Client: The target is UPF0435 protein BPUM_0734 from Bacillus pumilus: MSEQKAAEVNQLIEDISQKLNMLNIGVIKAEDFSPDKYEDIEFLHQMVMKKSSFSPSEMQAIASELKNLRK

The starting nanobody, numbered sequentially rather than by an antibody scheme, is: AVQLQASGGGFVQPGGSLRLSCAASGFTSDIYGMGWFRQAPGKEREFVSYIRWFDGKTYYADSVKGRFTISRDNSKNTVYLQMNSLRAEDTATYYCAKSEGFLFSDDPSSYAYWGQGTQVTVSS

Modelled complex:
């Protein structure tokens, strides 16, 4: 994985963690994913940044999906 | 409670068309997907098509690509399956299902909510 791509993915994860106030996903790093999962992470980031609010069940689903994407 | 109501099945000759509908209710989130599955007697339930609600991305089983089209009406919380060029092998009970998350899955065990089936029979 290129250093630039890893930094981009790490920023996407950090953005998600900060917006959802979910410290438990803030330790997840780009190296935890196979490259074929980057499109799903990019979609997740786009979705999270576009929505104005999240229910508790939505937040739990987002965290679970991100953790399940890991190797 | 999440409710899914599938309709639109029927009898059709090979080469014909049918349109299935699945009306969904009982939830307020748009981070989910809707899928169509089918099951013929003596066979396992198999994936047909899926749509991701947030952005409308679609997925199809290889056996139906180019013949079936999944679509949605956001205002009615309804998905449709347009089935064209139907074949005898498409005969099955068709089920709609709702995921709890946004990731696509072709595995029926990944879906928590299921509609009642609607029968599609393709016979010469």
């Amino acid at each position: 994985m290129s250093e630039q791509k890893a930094a981009e993915v790490n920023q996407l994860i950090e953005d998600i963690s900060q917006k959802l106030n979910m410290l438990n996903i803030g330790v997840i790093k780009a190296e935890d994913f196979s490259p074929d999962k980057y499109e799903d992470i990019e979609f997740l980031h786009q979705m999270v940044m576009k929505k104005s609010s999240f229910s508790p069940s939505e937040m739990q689903a987002i965290a679970s999906e991100l953790k399940n994407l890991r190797k | 409670a999440v409710q899914l109501q599938a309709s639109g099945g029927g009898f059709v000759q090979p080469g014909g068309s049918l349109r299935l509908s699945c009306a969904a209710s009982g939830f307020t989130s748009d981070i989910y997907g809707m899928g169509w599955f089918r099951q013929a007697p003596g066979k396992e339930r198999e994936f047909v098509s899926y749509i991701r609600w947030f952005d409308g991305k679609t997925y199809y089983a290889d056996s139906v690509k180019g013949r079936f089209t999944i679509s949605r009406d956001n205002s009615k919380n309804t998905v449709y399956l347009q089935m064209n060029s139907l074949r005898a092998e498409d005969t099955a009970t068709y089920y709609c299902a709702k995921s709890e998350g946004f990731l696509f899955s072709d595995d029926p065990s990944s879906y928590a909510y299921w509609g009642q089936g609607t029968q599609v029979t393709v016979s010469s």

How does it sit?

Consultant: Every structure and effect here comes from computational prediction, not measurement. The binder lies against a mostly helical surface. In CDR1, S29 hydrogen-bonds to target E58, D30 forms a salt bridge with target K51 while sitting near the like-charged E58, and I31 rests against target M47, K51, E58 and I62. In CDR2, R52, F54 and D55 gather around target F43. From CDR3, F102 and L103 cover a stretch including target L44, M47, E65 and L69.

Client: Binder R52 leans on target F43. What does R52→Y do?

Consultant: The design underperforms badly in silico. No reliable pose emerges, so contacts cannot explain the loss, though a rigid ring may fit poorly where flexible arginine lies.

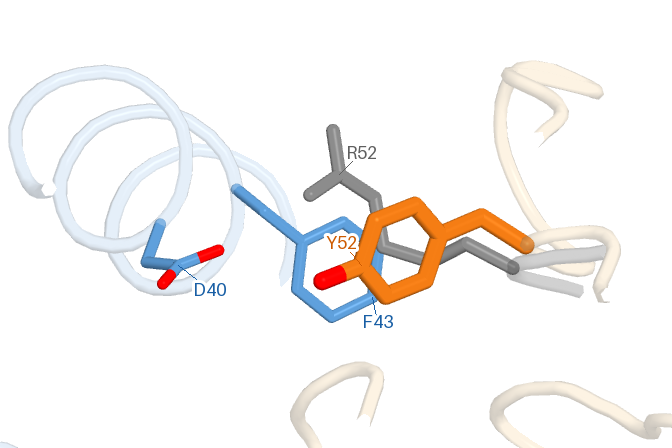
R52→Y near target D40 and F43, with the old binder overlaid on the new pose, the old side chain gray, the new one orange and target residues blue. Here and below, any dashes link polar atoms that lie close in one sampled model; the text follows the consensus of the predictions, so the two can differ.

Client: And R52→H, at that same contact with target F43?

Consultant: Predicted affinity is about unchanged, so R52 stays. Histidine touches target F43 and M47, while binder Y32 replaces S29 as the hydrogen-bond partner of target E58. A small polar ring seems tolerable here.

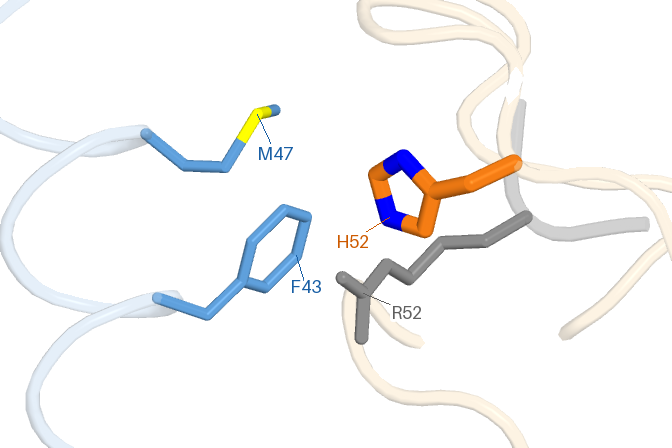
R52→H with target F43 and M47.

Client: Take S29→R, F54→E and L103→V together. S29 meets target E58; F54 touches target F43, M47, K50 and K51; L103 touches target D40, E65 and L69.

Consultant: That combination is expected to reduce affinity sharply, and the binder's placement becomes uncertain. Exchanging an aromatic ring for a charge and shortening a leucine may sacrifice hydrophobic packing, but no single edit can be blamed.

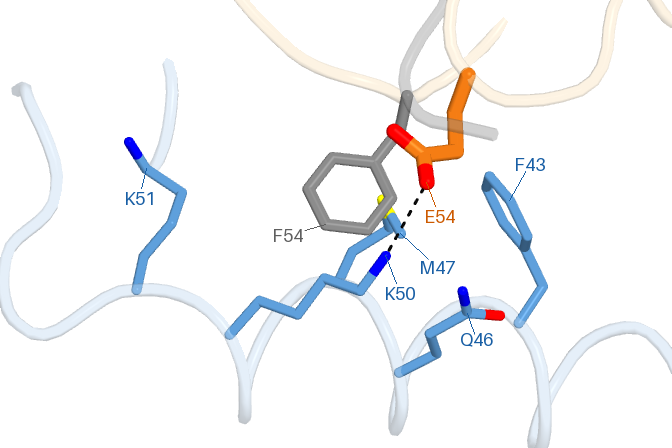
F54→E with target F43, Q46, M47, K50 and K51.

Client: What about S110→T, at a CDR3 position with no lasting target contact?

Consultant: It performs on a par with the working design in silico and is not kept. Threonine also stays off the target. Binder I31 trades target I62 for the target's own F54, to no apparent effect.

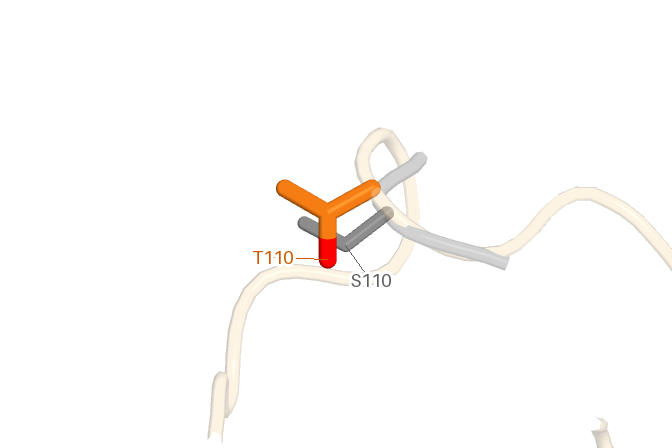
S110→T, with no target residue close enough to draw.

Client: Binder I31 sits among target M47, K51, E58 and I62. How does I31→Y fare?

Consultant: A large reduction in affinity is expected. The complex has no dependable pose; possibly the space that holds isoleucine cannot accommodate a longer aromatic side chain.

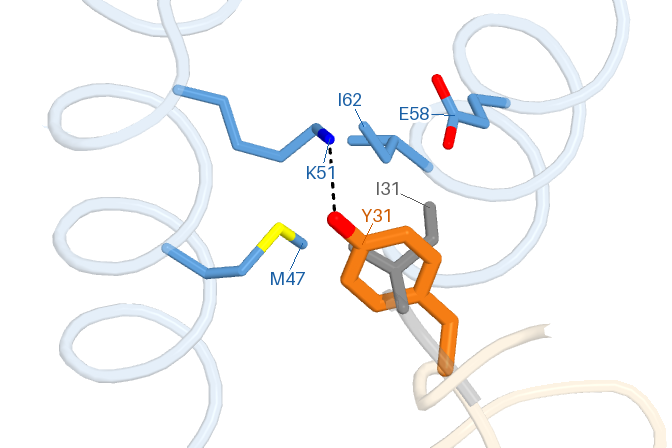
I31→Y with target M47, K51, E58 and I62.

Client: In CDR3, F102 contacts target F43, L44, M47 and E65, and its backbone hydrogen-bonds to E65. What comes of F102→I?

Consultant: It outperforms the start by a wide margin in silico and becomes the working design. Isoleucine gives up target F43 but reaches A61 and I62, keeping the other contacts and the backbone bond. Binder L103 also gains target L44, while I31 loses target I62. A compact, branched side chain probably fits this hydrophobic patch better than a flat ring.

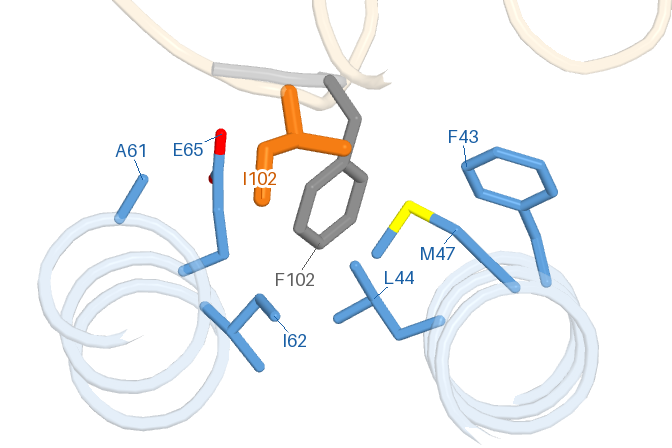
F102→I with target F43, L44, M47, A61, I62 and E65.

Client: Suppose F104→Y, D106→Y and D107→S come together. None of these CDR3 residues steadily touches the target.

Consultant: The result underperforms in silico and is set aside. The new residues make no steady contact either, and binder S29 loses its packing against target E58. That explains little, though the loop's preferred shape may change.

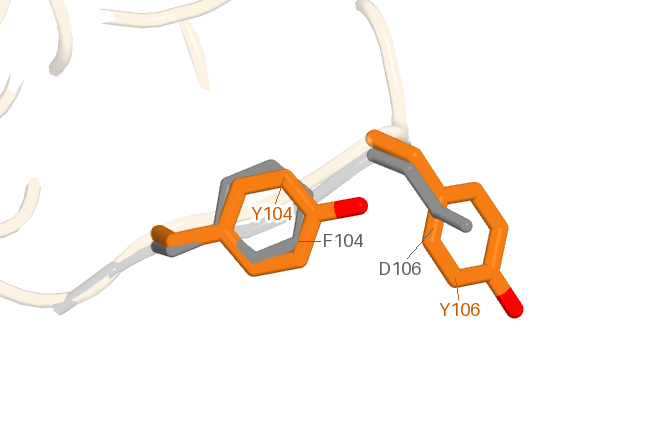
F104→Y and D106→Y, with no target residue near enough to show.

Client: Binder I102 now meets target L44, M47, A61, I62 and E65. What does I102→Y give?

Consultant: It is expected to reduce affinity greatly, so I102 stays. Tyrosine keeps the backbone bond to target E65 but packs only against M47 and I62. Elsewhere, binder Y32 replaces S29 at target E58, and binder R52 pairs with target D40. As with phenylalanine, the ring seems to suit this spot less well than isoleucine.

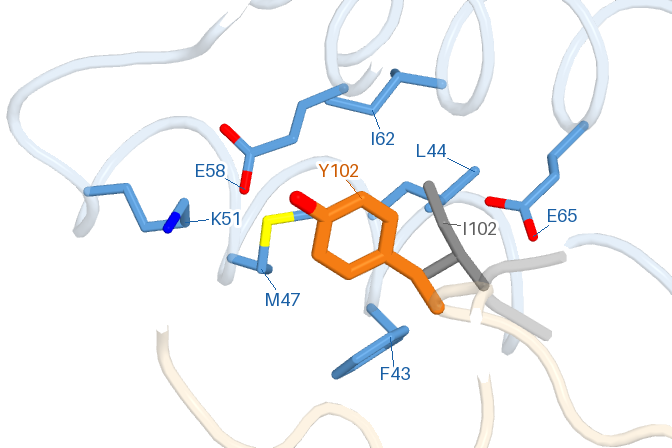
I102→Y with target F43, L44, M47, K51, E58, I62 and E65.

Client: In CDR2, D55 lies against target F43. How about D55→W?

Consultant: In silico, it underperforms severely, with no trustworthy pose to inspect. Tryptophan can pack well against phenylalanine in general, but here its bulk may crowd the loop.

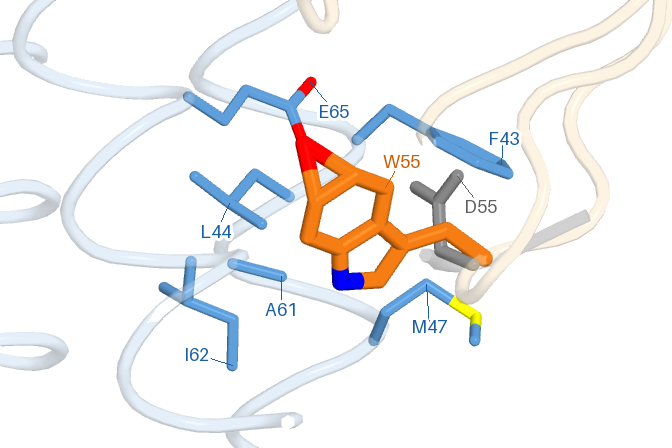
D55→W, with the old binder overlaid on the new pose and target F43, L44, M47, A61, I62 and E65 drawn.

Client: Binder G101 only grazes target E65. What follows from G101→S?

Consultant: Reduced affinity is expected, and the edit is dropped. Serine also just brushes E65, so it may cost glycine's backbone freedom without adding a useful interaction.

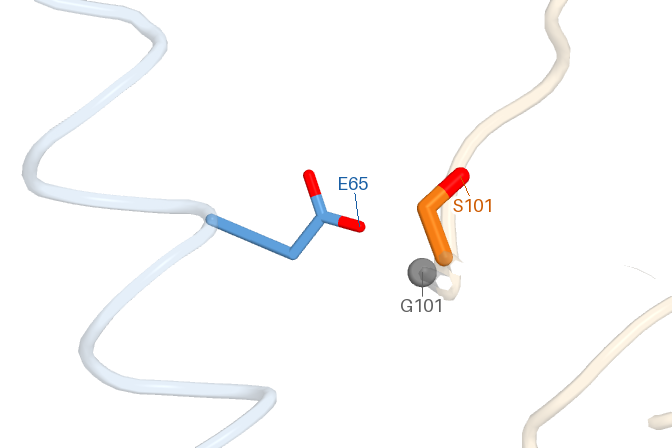
G101→S with target E65.

Client: And G101→R, from that same glancing contact?

Consultant: This edit is expected to enhance affinity, and it joins the working design. Arginine lies along target E65 and forms a salt bridge with it. Its length and positive charge plausibly repay the loss of glycine in a way serine cannot.

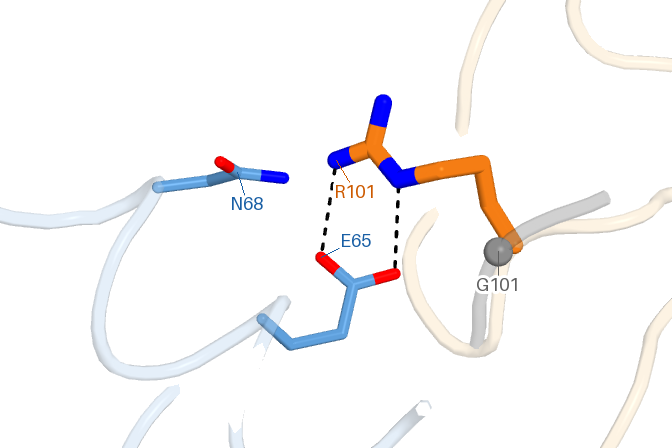
G101→R with target E65 and N68.

Client: In the working design, K57 of CDR2 has a salt bridge to target E39. Does K57→R matter?

Consultant: Expected affinity holds about level, and K57 remains. Arginine makes the same bridge, while binder L103 loses a contact with target F43. Either positive side chain appears to serve.

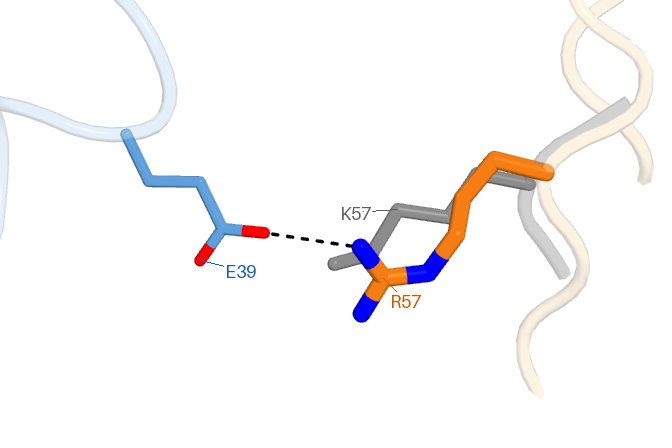
K57→R with target E39.

Client: Binder I31 now touches target M47, K51 and E58. What does I31→Y do in this setting?

Consultant: It again underperforms heavily in silico. Tyrosine hydrogen-bonds to target E58 but leaves K51. Meanwhile binder S29 loses its hydrogen bond to E58, and binder D30 its salt bridge to K51. The ring seems to gain its own bond by displacing its CDR1 neighbours.

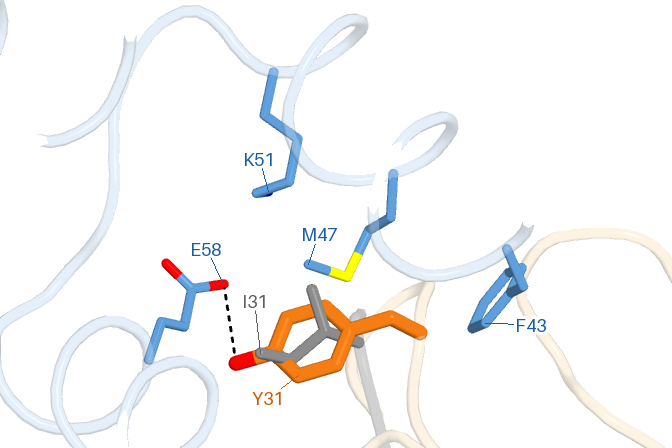
I31→Y with target F43, M47, K51 and E58.

Client: Binder R52 still rests on target F43. What about R52→W?

Consultant: That is expected to reduce affinity steeply. Tryptophan contacts target F43 and M47, but binder F54 and D55 come off F43, and binder K57 exchanges its bridge to target E39 for contact with F43. Taken with tyrosine and histidine, this suggests that larger rings at 52 upset CDR2.

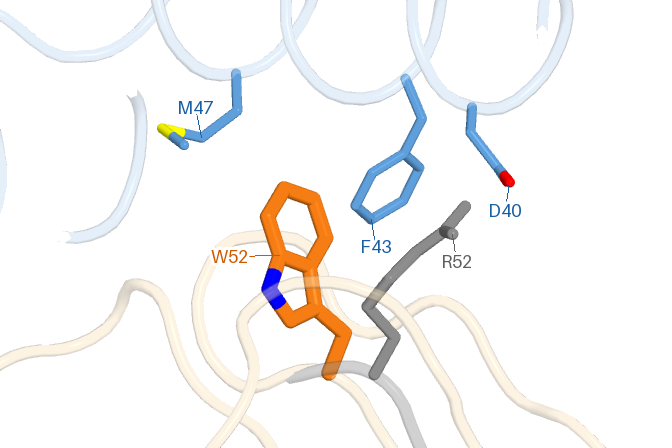
R52→W with target D40, F43 and M47.

Client: Consider R52→F, K57→Y and R101→N together. R52 touches target F43, while K57 and R101 form salt bridges with target E39 and E65.

Consultant: The design greatly underperforms the working design in silico, and its pose is unresolved. Neutral replacements cannot form those bridges, and another ring lands at 52. Any of these could contribute, but their effects cannot be separated.

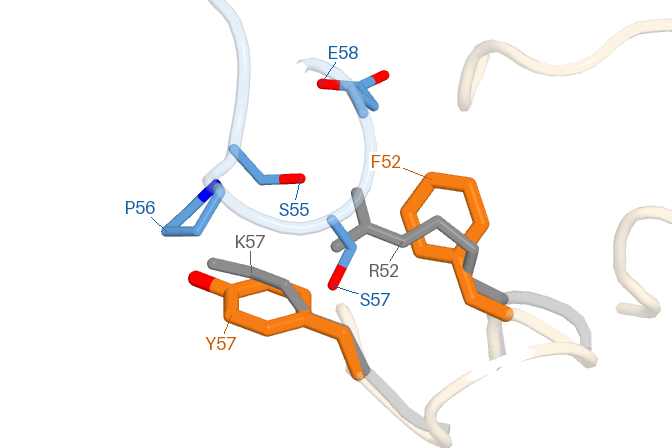
K57→Y and R52→F, with the old binder overlaid on the new pose and target S55, P56, S57 and E58 drawn.

Client: What happens with E100→K, P108→E and S110→D? All three CDR3 positions lack a steady target contact.

Consultant: Together they outperform the working design in silico, and all three are carried forward. None of the new residues holds on to the target, but binder R52 gains a salt bridge with target D40. The effect may be indirect, through loop shape or charge placement, and no edit can be credited alone.

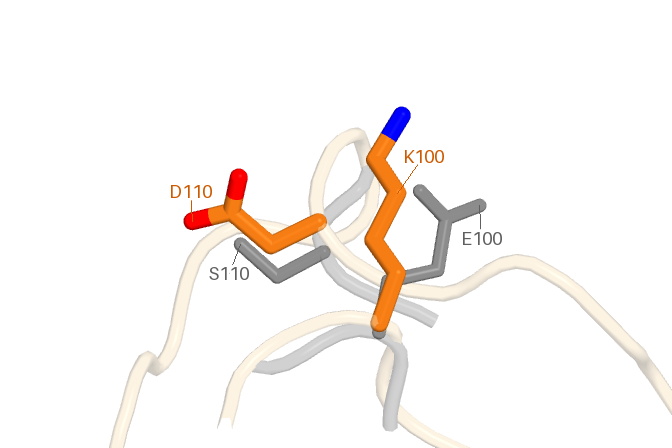
E100→K and S110→D, with no target residue within drawing range.

Client: Binder R101 packs against target E65 and pairs with its charge. What does reverting it, R101→G, do?

Consultant: The reversal is expected to reduce affinity, so R101 stays. Glycine scarcely reaches E65. Binder R52 loses its bridge to target D40 and L103 loses target F43, although I102 gains target L44. This supports the value of a long, positive side chain at 101.

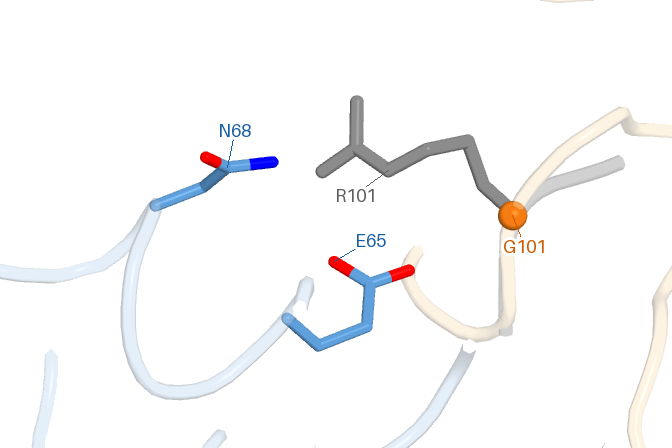
R101→G with target E65 and N68.

Client: How about R101→K with D107→S and A112→G? Of the old residues, only R101 steadily engages the target, at E65.

Consultant: There is little difference in silico, and the working design stands. Lysine preserves the packing and salt bridge with E65; binder I102 gains target L44, and R52 loses its bridge to target D40. Lysine appears able to stand in for arginine, though the accompanying edits could mask a difference.

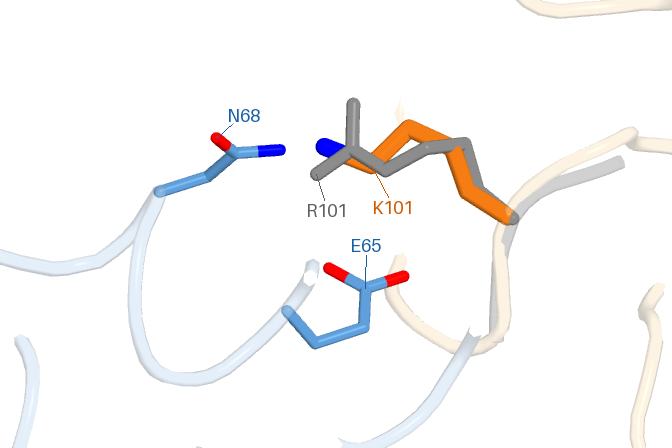
R101→K with target E65 and N68.

Client: Which design is best overall?

Consultant: The one carrying E100→K, G101→R, F102→I, P108→E and S110→D, which far outperforms the start in silico and has a confidently predicted interface: AVQLQASGGGFVQPGGSLRLSCAASGFTSDIYGMGWFRQAPGKEREFVSYIRWFDGKTYYADSVKGRFTISRDNSKNTVYLQMNSLRAEDTATYYCAKSKRILFSDDESDYAYWGQGTQVTVSS

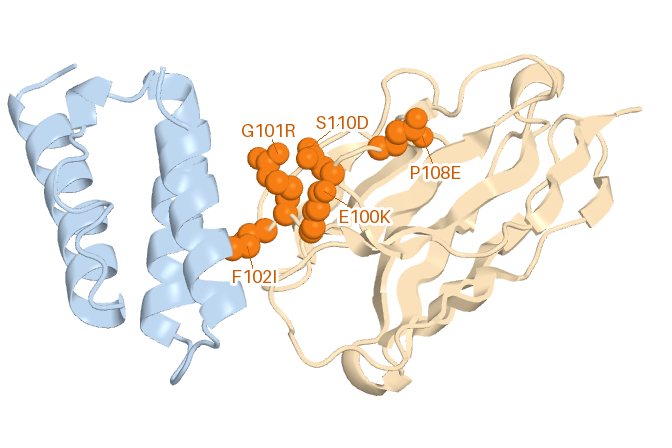
The whole final complex, with the target pale blue, the binder pale orange and side chains that differ from the start as orange spheres.

Client: So what does this target want from a binder?

Consultant: The predictions favor close hydrophobic packing across target F43, L44, M47, A61 and I62, bordered by complementary charges. On the binder, that means isoleucine at 31 and 102, with F54 and L103 completing the packing, although those two are never edited alone. A long, positive side chain suits 101, facing target E65, and lysine or arginine suits 57, facing target E39. Arginine at 52 can reach both target F43 and D40, with histidine tolerated in the starting design. Binder S29 and D30 supply polar contacts to target E58 and K51.

The predictions disfavor tyrosine at 31, aromatic rings at 102, large rings at 52, tryptophan at 55, and glycine or serine at 101. CDR3 positions away from the target also deserve care, since grouped edits there can move predicted affinity either way.